# Varying an antibody Fv against a DUF2835 domain-containing protein

The target, a DUF2835 domain-containing protein from Colwelliaceae: MKYYFSLYISREDFMPYYTGRVSTVVTRATNGQRVQFPAMYLRKFMTNSGVKGHFCLETDNNKFISLEKI

The starting Fv, numbered sequentially along each chain: VH: EVQLVESGGGLVQPGGSLRLSCAASGFTFSSFAMTWVRQAPGKGLEWVSVITQDGSTYYADSVKGRFTISRHNSKNTLFLQMNSLRAEDTAVYYCARLTIGRQLDVWGQGTTVTVSS VL: DIQMTQSPSSLSASVGDRVTITCRASQSIDLFLNWYQQKPGKAPKLLIFAADYRQTGAPSRFSGSGSGTDFTLTISSLQPEDFATYYCQQDYGDYKVTFGQGTKLEIK

The predicted pose of the binder on its target:
């Protein structure tokens, strides 16, 4: 199952995830569904602007397959 | 309150083996990647190995094939099995916790390994 | 592998001085650089992460800057407890990590 969503998290607002104080991200996909996934999968997308862009989360039976920036 | 305590260091001959342990407390051990970093006498820090939350392992080229990192999450313990030891493996070995960002935010006090004839 | 080169290797300074230490990566590591302080006989201690964020408990006189390949640690007004060895460390890409060779900061 693929879920599409946007994130616009400033660098400052991402720090609780980066340091591990908050371990999960909760957001809403374009199809209206609430998606929740481990914050560790966003680390590679952090820049000086934070974590910003459009993403595709792929799962199989609620198990993580991949997270890609599109 | 977060604490890491290494043990198992000692004197060993070249070609020998040694197993280091790191006992973790004060945090949810299974939620963090863990690492070993060593420091030879009078020298800088050298990364040795990492084990992720899900058990994936990574090694520095200088120890690959000789050292094995492992973890027992139910016992809050990190291990480093060191085989085929060489004089250049002589160092203080630190265990450390990696955050999601992979900074090493908590360190143990180290255990000393001396490889000498 | 990504090599980290610190400059200078050692430095003498007086209490109250402004001190800068540099770290250069062999390829771009974006902002994925950390700084550690180590005092003799002690484990290293994280000071700065993500190039410029201060770790909880690190004094405000410590600041980091840079991105890409060139990074700087600055101590705005040196205190007696700041005499130590400082290491940079990259955490770009996979879990393979490298440290700079260290910069020893000594009292003049």
């Amino acid at each position: 199952m693929k879920y599409y969503f946007s994130l616009y998290i400033s660098r400052e607002d991402f720090m609780p995830y980066y340091t591990g104080r908050v371990s999960t991200v909760v957001t809403r996909a374009t199809n209206g569904q609430r998606v929740q996934f481990p914050a560790m999968y966003l680390r590679k997308f952090m820049t000086n602007s934070g974590v910003k862009g459009h993403f595709c989360l792929e799962t199989d039976n609620n198990k993580f397959i991949s997270l890609e920036k599109i | 309150e977060v604490q890491l305590v290494e043990s198992g260091g000692g004197l060993v001959q070249p070609g020998g083996s040694l197993r280091l342990s790191c006992a973790a407390s004060g945090f949810t051990f299974s939620s963090f990647a863990m690492t070993w970093v060593r420091q030879a006498p009078g020298k800088g820090l050298e990364w040795v190995s990492v084990i992720t939350q899900d058990g994936s392992t990574y090694y520095a080229d200088s120890v690959k094939g000789r050292f094995t990192i492992s973890r027992h999450n139910s016992k809050n313990t990190l291990f480093l099995q060191m085989n085929s030891l060489r004089a250049e493996d002589t160092a203080v070995y630190y265990c450390a916790r990696l955050t999601i960002g992979r900074q090493l935010d908590v360190w143990g006090q180290g255990t000393t390994v001396t490889v000498s004839s | 592998d990504i090599q980290m080169t610190q400059s200078p290797s050692s430095l003498s300074a007086s209490v109250g001085d402004r001190v800068t230490i540099t770290c250069r990566a062999s390829q771009s590591i974006d902002l994925f650089l950390n700084w550690y302080q180590q005092k003799p006989g002690k484990a290293p201690k994280l000071l700065i992460f993500a190039a410029d964020y201060r770790q909880t408990g690190a004094p405000s006189r410590f600041s980091g800057s840079g991105s890409g390949t060139d990074f700087t640690l600055t101590i705005s007004s040196l205190q007696p407890e700041d005499f130590a060895t400082y290491y940079c460390q990259q955490d770009y890409g996979d879990y393979k990590v490298t440290f700079g060779q260290g910069t020893k900061l000594e009292i003049k």

All structures and effects on binding described here are computational predictions, and none was measured.

## VL D52M

The first variant put methionine in place of VL D52, a CDR-L2 aspartate that formed a salt bridge with target R11. It was predicted to bind worse than the starting design, which remained the incumbent.

The new residue could not be placed reliably. Methionine has no charge to offer an arginine, so losing the salt bridge was the likely cost.

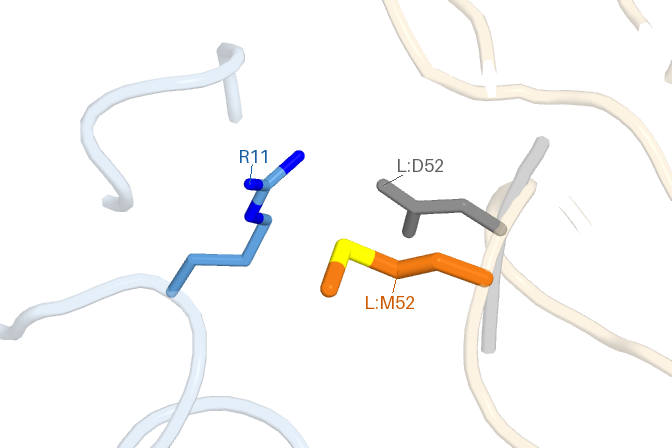
VL D52M beside target R11, with the old side chain in gray, the new one in orange and target residues in blue. These views use one predicted model apiece and draw its polar contacts as dashes; the discussion ignores those that don't recur across predictions.

## VH I100T

In CDR-H3, VH I100 rested against target A39 and M40. With threonine there, the modelled interface improved, and this variant became the incumbent.

VH T100 kept the contact with M40, reached target Y17 and Y18, and hydrogen-bonded to the Y17 backbone. Next door, VH T99 gained a hydrogen bond to the Y18 backbone, while VL L31 lost touch with target R11. Threonine is branched like isoleucine but smaller and carries a hydroxyl, which probably suited a site with backbone polar groups within reach.

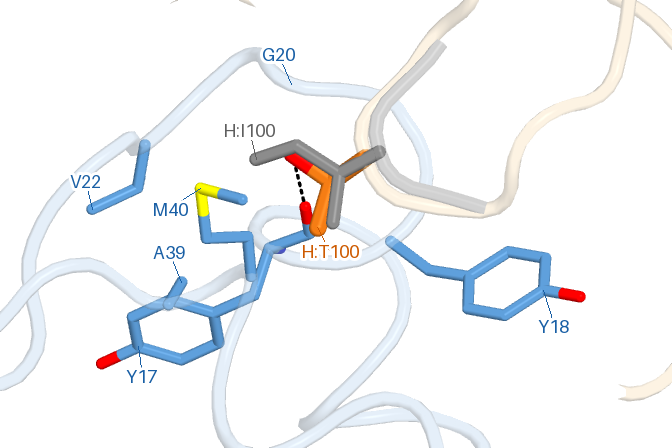
VH I100T with target Y17, Y18, G20, V22, A39 and M40.

## VL L31A

VL L31, in CDR-L1, lay against the target's loop residues T47 and N48. Trimming it to alanine was expected to reduce affinity, and the substitution was dropped.

Alanine only grazed target R11 and N48. VL F32 picked up target M46, but VH T99 lost its hydrogen bond to the Y18 backbone. A methyl group was probably too short to cover the loop.

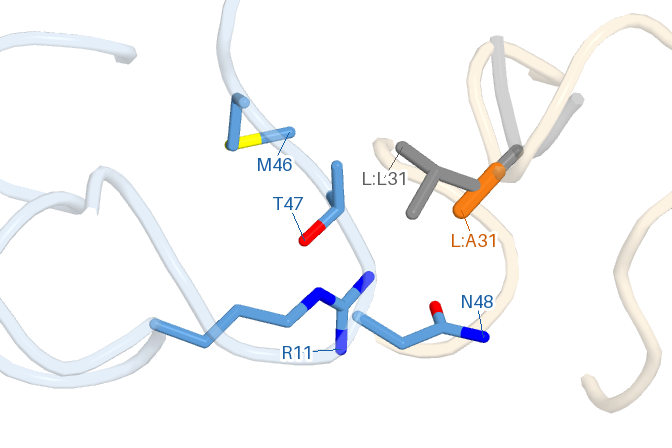
VL L31A with target R11, M46, T47 and N48.

## VH G101W

Tryptophan replaced VH G101, whose backbone hydrogen-bonded to target Y18 and R43, including a direct link to the Y18 backbone. The variant was predicted to bind far worse than the incumbent.

No dependable placement emerged for the tryptophan. Glycine lets a main chain approach another surface very closely, and a bulky indole plausibly made that impossible.

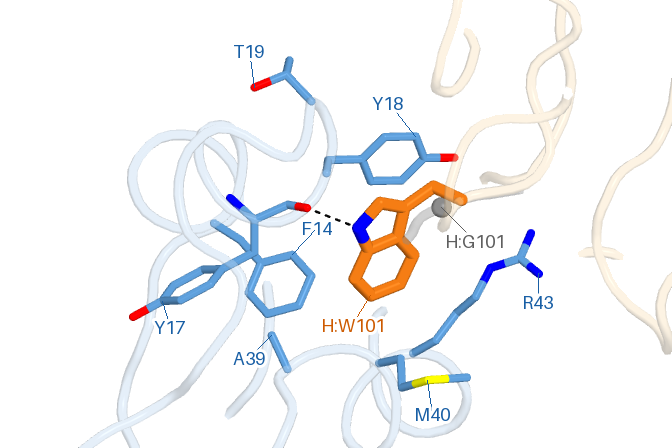
VH G101W with target F14, Y17, Y18, T19, A39, M40 and R43.

## VL Y53L

VL Y53, in CDR-L2, lay across target R11, E12 and M15 and hydrogen-bonded to E12. When it became leucine, the modelled interface deteriorated sharply.

The leucine's position was too uncertain to read contacts from. It is shorter than tyrosine and has no polar tip, so it may have been unable to span this partly charged stretch of helix.

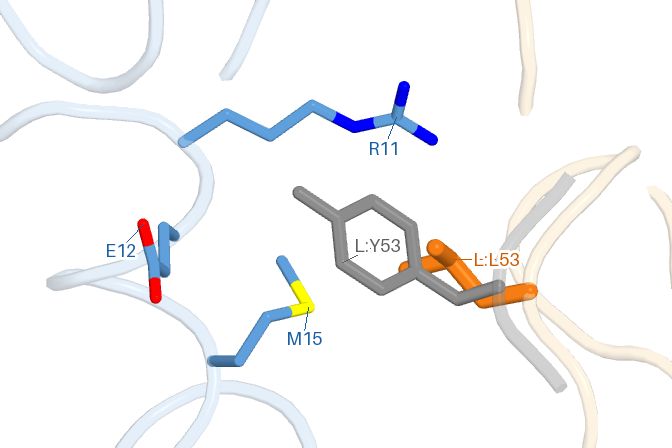
VL Y53L with target R11, E12 and M15.

## VL F32D

The ring of VL F32 sat against target Y18 and R43. Exchanging it for aspartate was expected to reduce affinity greatly.

The prediction gave no trustworthy position for the aspartate. An acid near an arginine can look attractive, but this one removed a broad nonpolar surface and added charge where VL D91 already paired with R43. Either could have contributed.

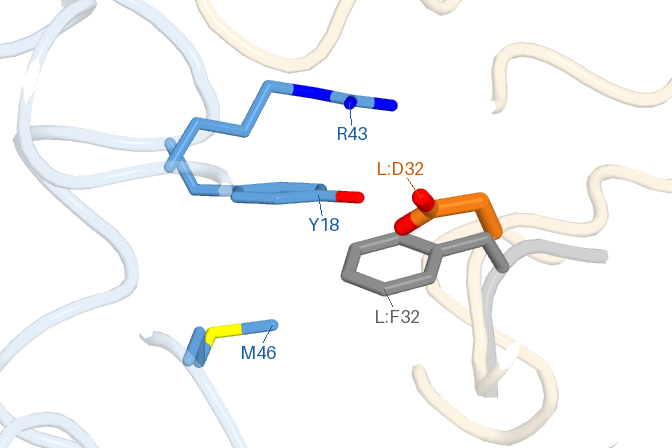
VL F32D with target Y18, R43 and M46.

## VH Q103I

VH Q103, another CDR-H3 residue leaning on target Y18, was changed to isoleucine. This variant was predicted to bind worse, so glutamine stayed.

Isoleucine still touched Y18. Elsewhere, VL L31 regained target R11 and VL Y53 lost its packing against target E12. These small shifts did not clearly explain the result.

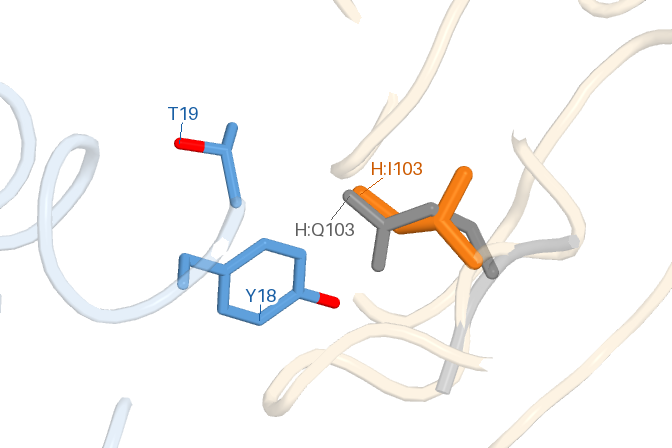
VH Q103I with target Y18 and T19.

## VL D91E

In CDR-L3, VL D91 held target R43 through a salt bridge and a hydrogen bond from its own backbone. Lengthening it to glutamate made the modelled interface deteriorate severely.

The glutamate could not be located with confidence. Since the charge was unchanged, geometry was the likely problem: an extra methylene can carry a carboxylate past its partner or crowd its neighbours.

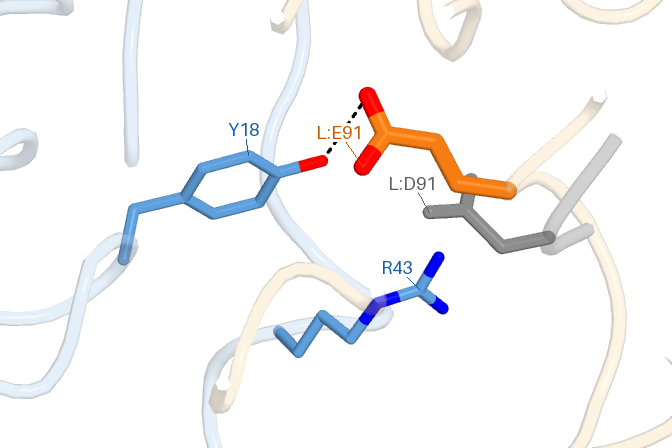
VL D91E with target Y18 and R43.

## VH T99N

Asparagine was tried at VH T99, which touched target T19 and hydrogen-bonded to the target Y18 backbone. The substitution was expected to reduce affinity and was not kept.

VH N99 still met T19 but lacked the hydrogen bond, and VH T100 lost its hold on target Y17 and Y18. New hydrogen bonds from VH Q103 to Y18 and from VL Y53 to the target E12 backbone apparently did not compensate. The damage may have come from unsettling the neighbouring threonine.

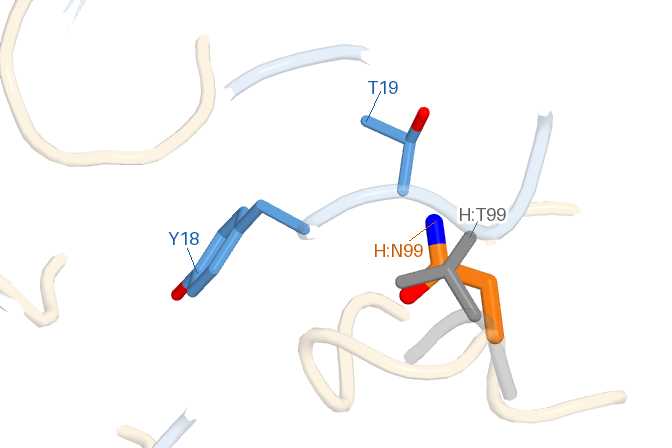
VH T99N with target Y18 and T19.

## VL Y95W

VL Y95, in CDR-L3, only brushed target M40. With tryptophan in its place, predicted binding was about the same, and the incumbent stood.

The larger ring found no consistent partner on the target, while VL Y53 lost its contacts with target E12. Position 95 seemed too peripheral for extra aromatic surface to help.

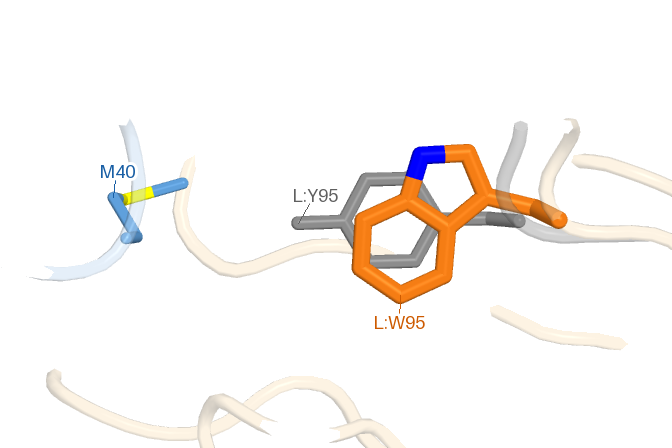
VL Y95W with target M40.

## VL Y53R

This variant returned to VL Y53 and its contacts with target R11, E12 and M15, this time installing arginine. It was predicted to bind worse than the incumbent.

Arginine reached E12 and M15 and formed a salt bridge with E12, but it also brought positive charge close to R11. VL L31 traded target T47 for R11, VL F32 gained target M46, and VL F49 lost M15. Repulsion from R11 may have offset the salt bridge, although the long side chain fared less badly than leucine.

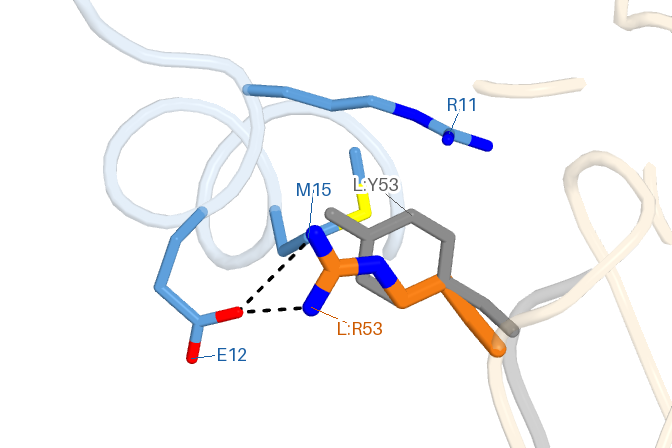
VL Y53R with target R11, E12 and M15.

## VL Y53N

Asparagine was next to replace the VL Y53 ring that covered target R11, E12 and M15. The modelled interface deteriorated greatly, and tyrosine stayed.

Asparagine made only glancing contact with R11 and M15. Both short replacements, one nonpolar and one polar, had now done worse than arginine. That pattern suggested that reach mattered most here, with tyrosine supplying it without a charge conflict.

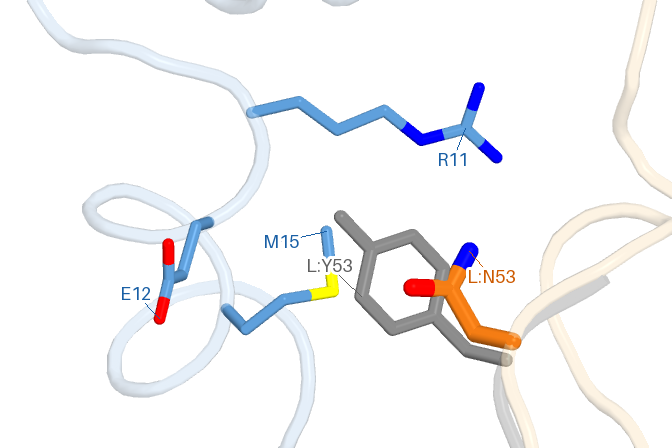
VL Y53N with target R11, E12 and M15.

## VH T99P

Proline replaced VH T99, the threonine that touched target T19 and bonded to the Y18 backbone. The substitution was expected to enhance affinity, and the variant, carrying VH I100T and T99P, became the incumbent.

Proline kept the T19 contact and gave up the hydrogen bond, so that bond was evidently dispensable. Unlike asparagine, it left the contacts of VH T100 intact. Its ring may have steadied CDR-H3 in a useful shape, though the contacts alone did not explain the gain.

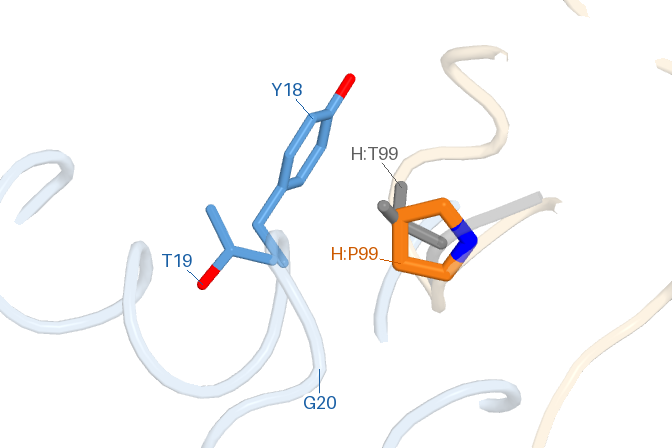
VH T99P with target Y18, T19 and G20.

## VH D105E

VH D105, at the base of CDR-H3, made only faint contact with target T19. Changing it to glutamate left the modelled interface essentially as good as before, and the substitution was not carried forward.

Glutamate made no persistent contact with the target. The same lengthening had been very costly at VL D91, but here there was no salt bridge with the target to disturb.

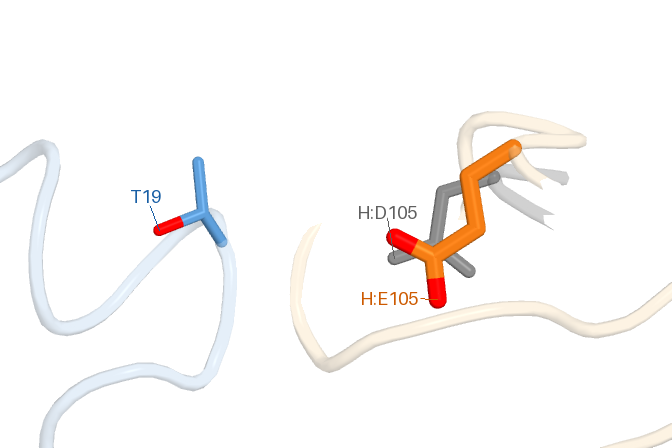
VH D105E with target T19.

## VL L31F

In the current incumbent, VL L31 touched target R11, M46, T47 and N48. The phenylalanine variant was predicted to bind better and took over as the incumbent.

The ring kept M46, T47 and N48, let go of R11, and reached target F14 and Y18. VH D54 gained a hydrogen bond to target Y41 and VH T100 met target R43, while VH G101 lost a hydrogen bond to Y18 and VL F49 lost target M15. Phenylalanine probably filled the space between the target's helix and loop more fully, consistent with the poorer showing of alanine.

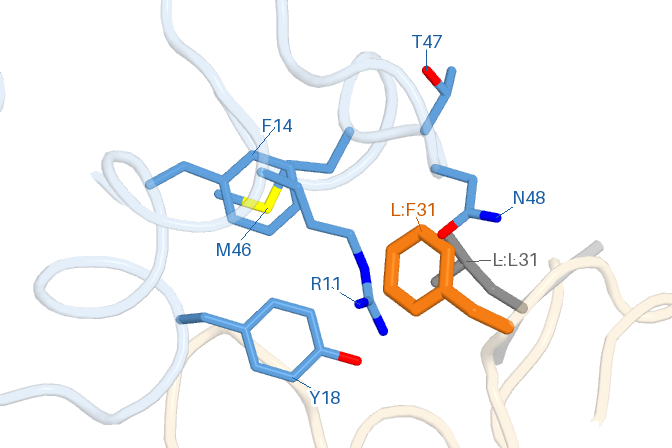
VL L31F with target R11, F14, Y18, M46, T47 and N48.

## VH Q103G

Glycine removed the VH Q103 side chain that rested on target Y18. This was expected to reduce affinity drastically, so the incumbent was retained.

The model could not settle on a position for the glycine. Isoleucine, which preserved the Y18 contact, had cost less, suggesting that this site needed a side chain against the tyrosine. Added loop flexibility may also have hurt.

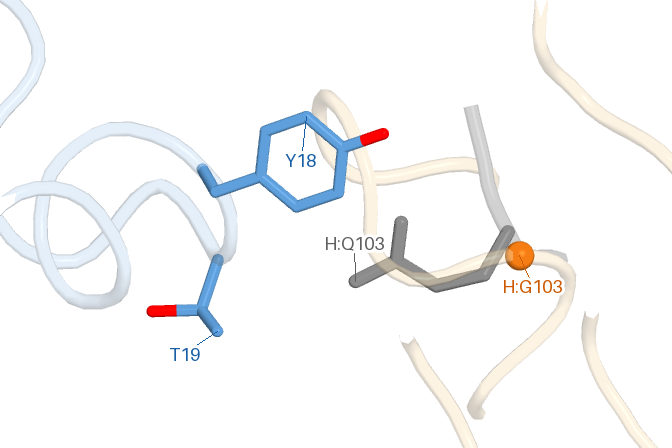
VH Q103G with target Y18 and T19.

## The final design

The best design combined VH I100T, VH T99P and VL L31F. It was predicted to bind far better than the start, with a confidently modelled interface.

Its sequence: VH: EVQLVESGGGLVQPGGSLRLSCAASGFTFSSFAMTWVRQAPGKGLEWVSVITQDGSTYYADSVKGRFTISRHNSKNTLFLQMNSLRAEDTAVYYCARLPTGRQLDVWGQGTTVTVSS VL: DIQMTQSPSSLSASVGDRVTITCRASQSIDFFLNWYQQKPGKAPKLLIFAADYRQTGAPSRFSGSGSGTDFTLTISSLQPEDFATYYCQQDYGDYKVTFGQGTKLEIK

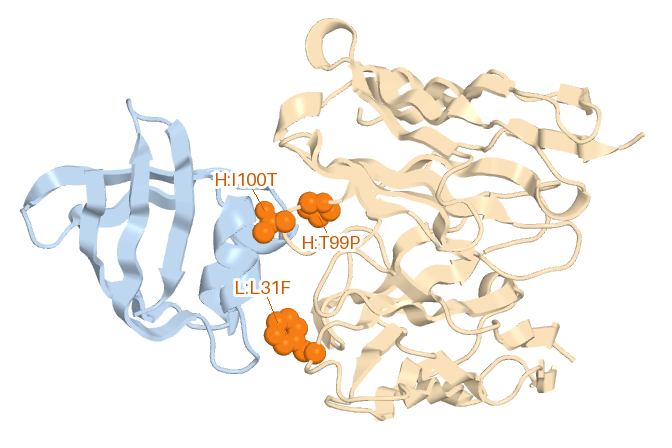
The final complex, with the target in pale blue, the binder in pale orange and side chains that differ from the start as orange spheres.

## What this target wants from a binder

The predictions favored an interface centred on target Y18 and R43. In CDR-H3, that meant proline at VH 99 against target T19, a small hydroxyl-bearing residue at VH 100 for the Y17 backbone, glycine at VH 101 for close main-chain bonding, and glutamine at VH 103 against Y18.

On the light chain, they favored aromatic rings: VL F31 between target F14, Y18 and the M46–N48 loop, VL F32 against R43, and VL Y53 across R11 and M15. The target's arginines were best met by aspartates, VL D52 for R11 and VL D91 for R43, where even glutamate was a poor substitute.

The models disfavored bulk at VH 101, asparagine at VH 99, positive charge beside target R11, and shrinking the side chains at VL 31, 32 and 53 or VH 103. Enlarging the peripheral VL Y95 or VH D105 brought no predicted gain.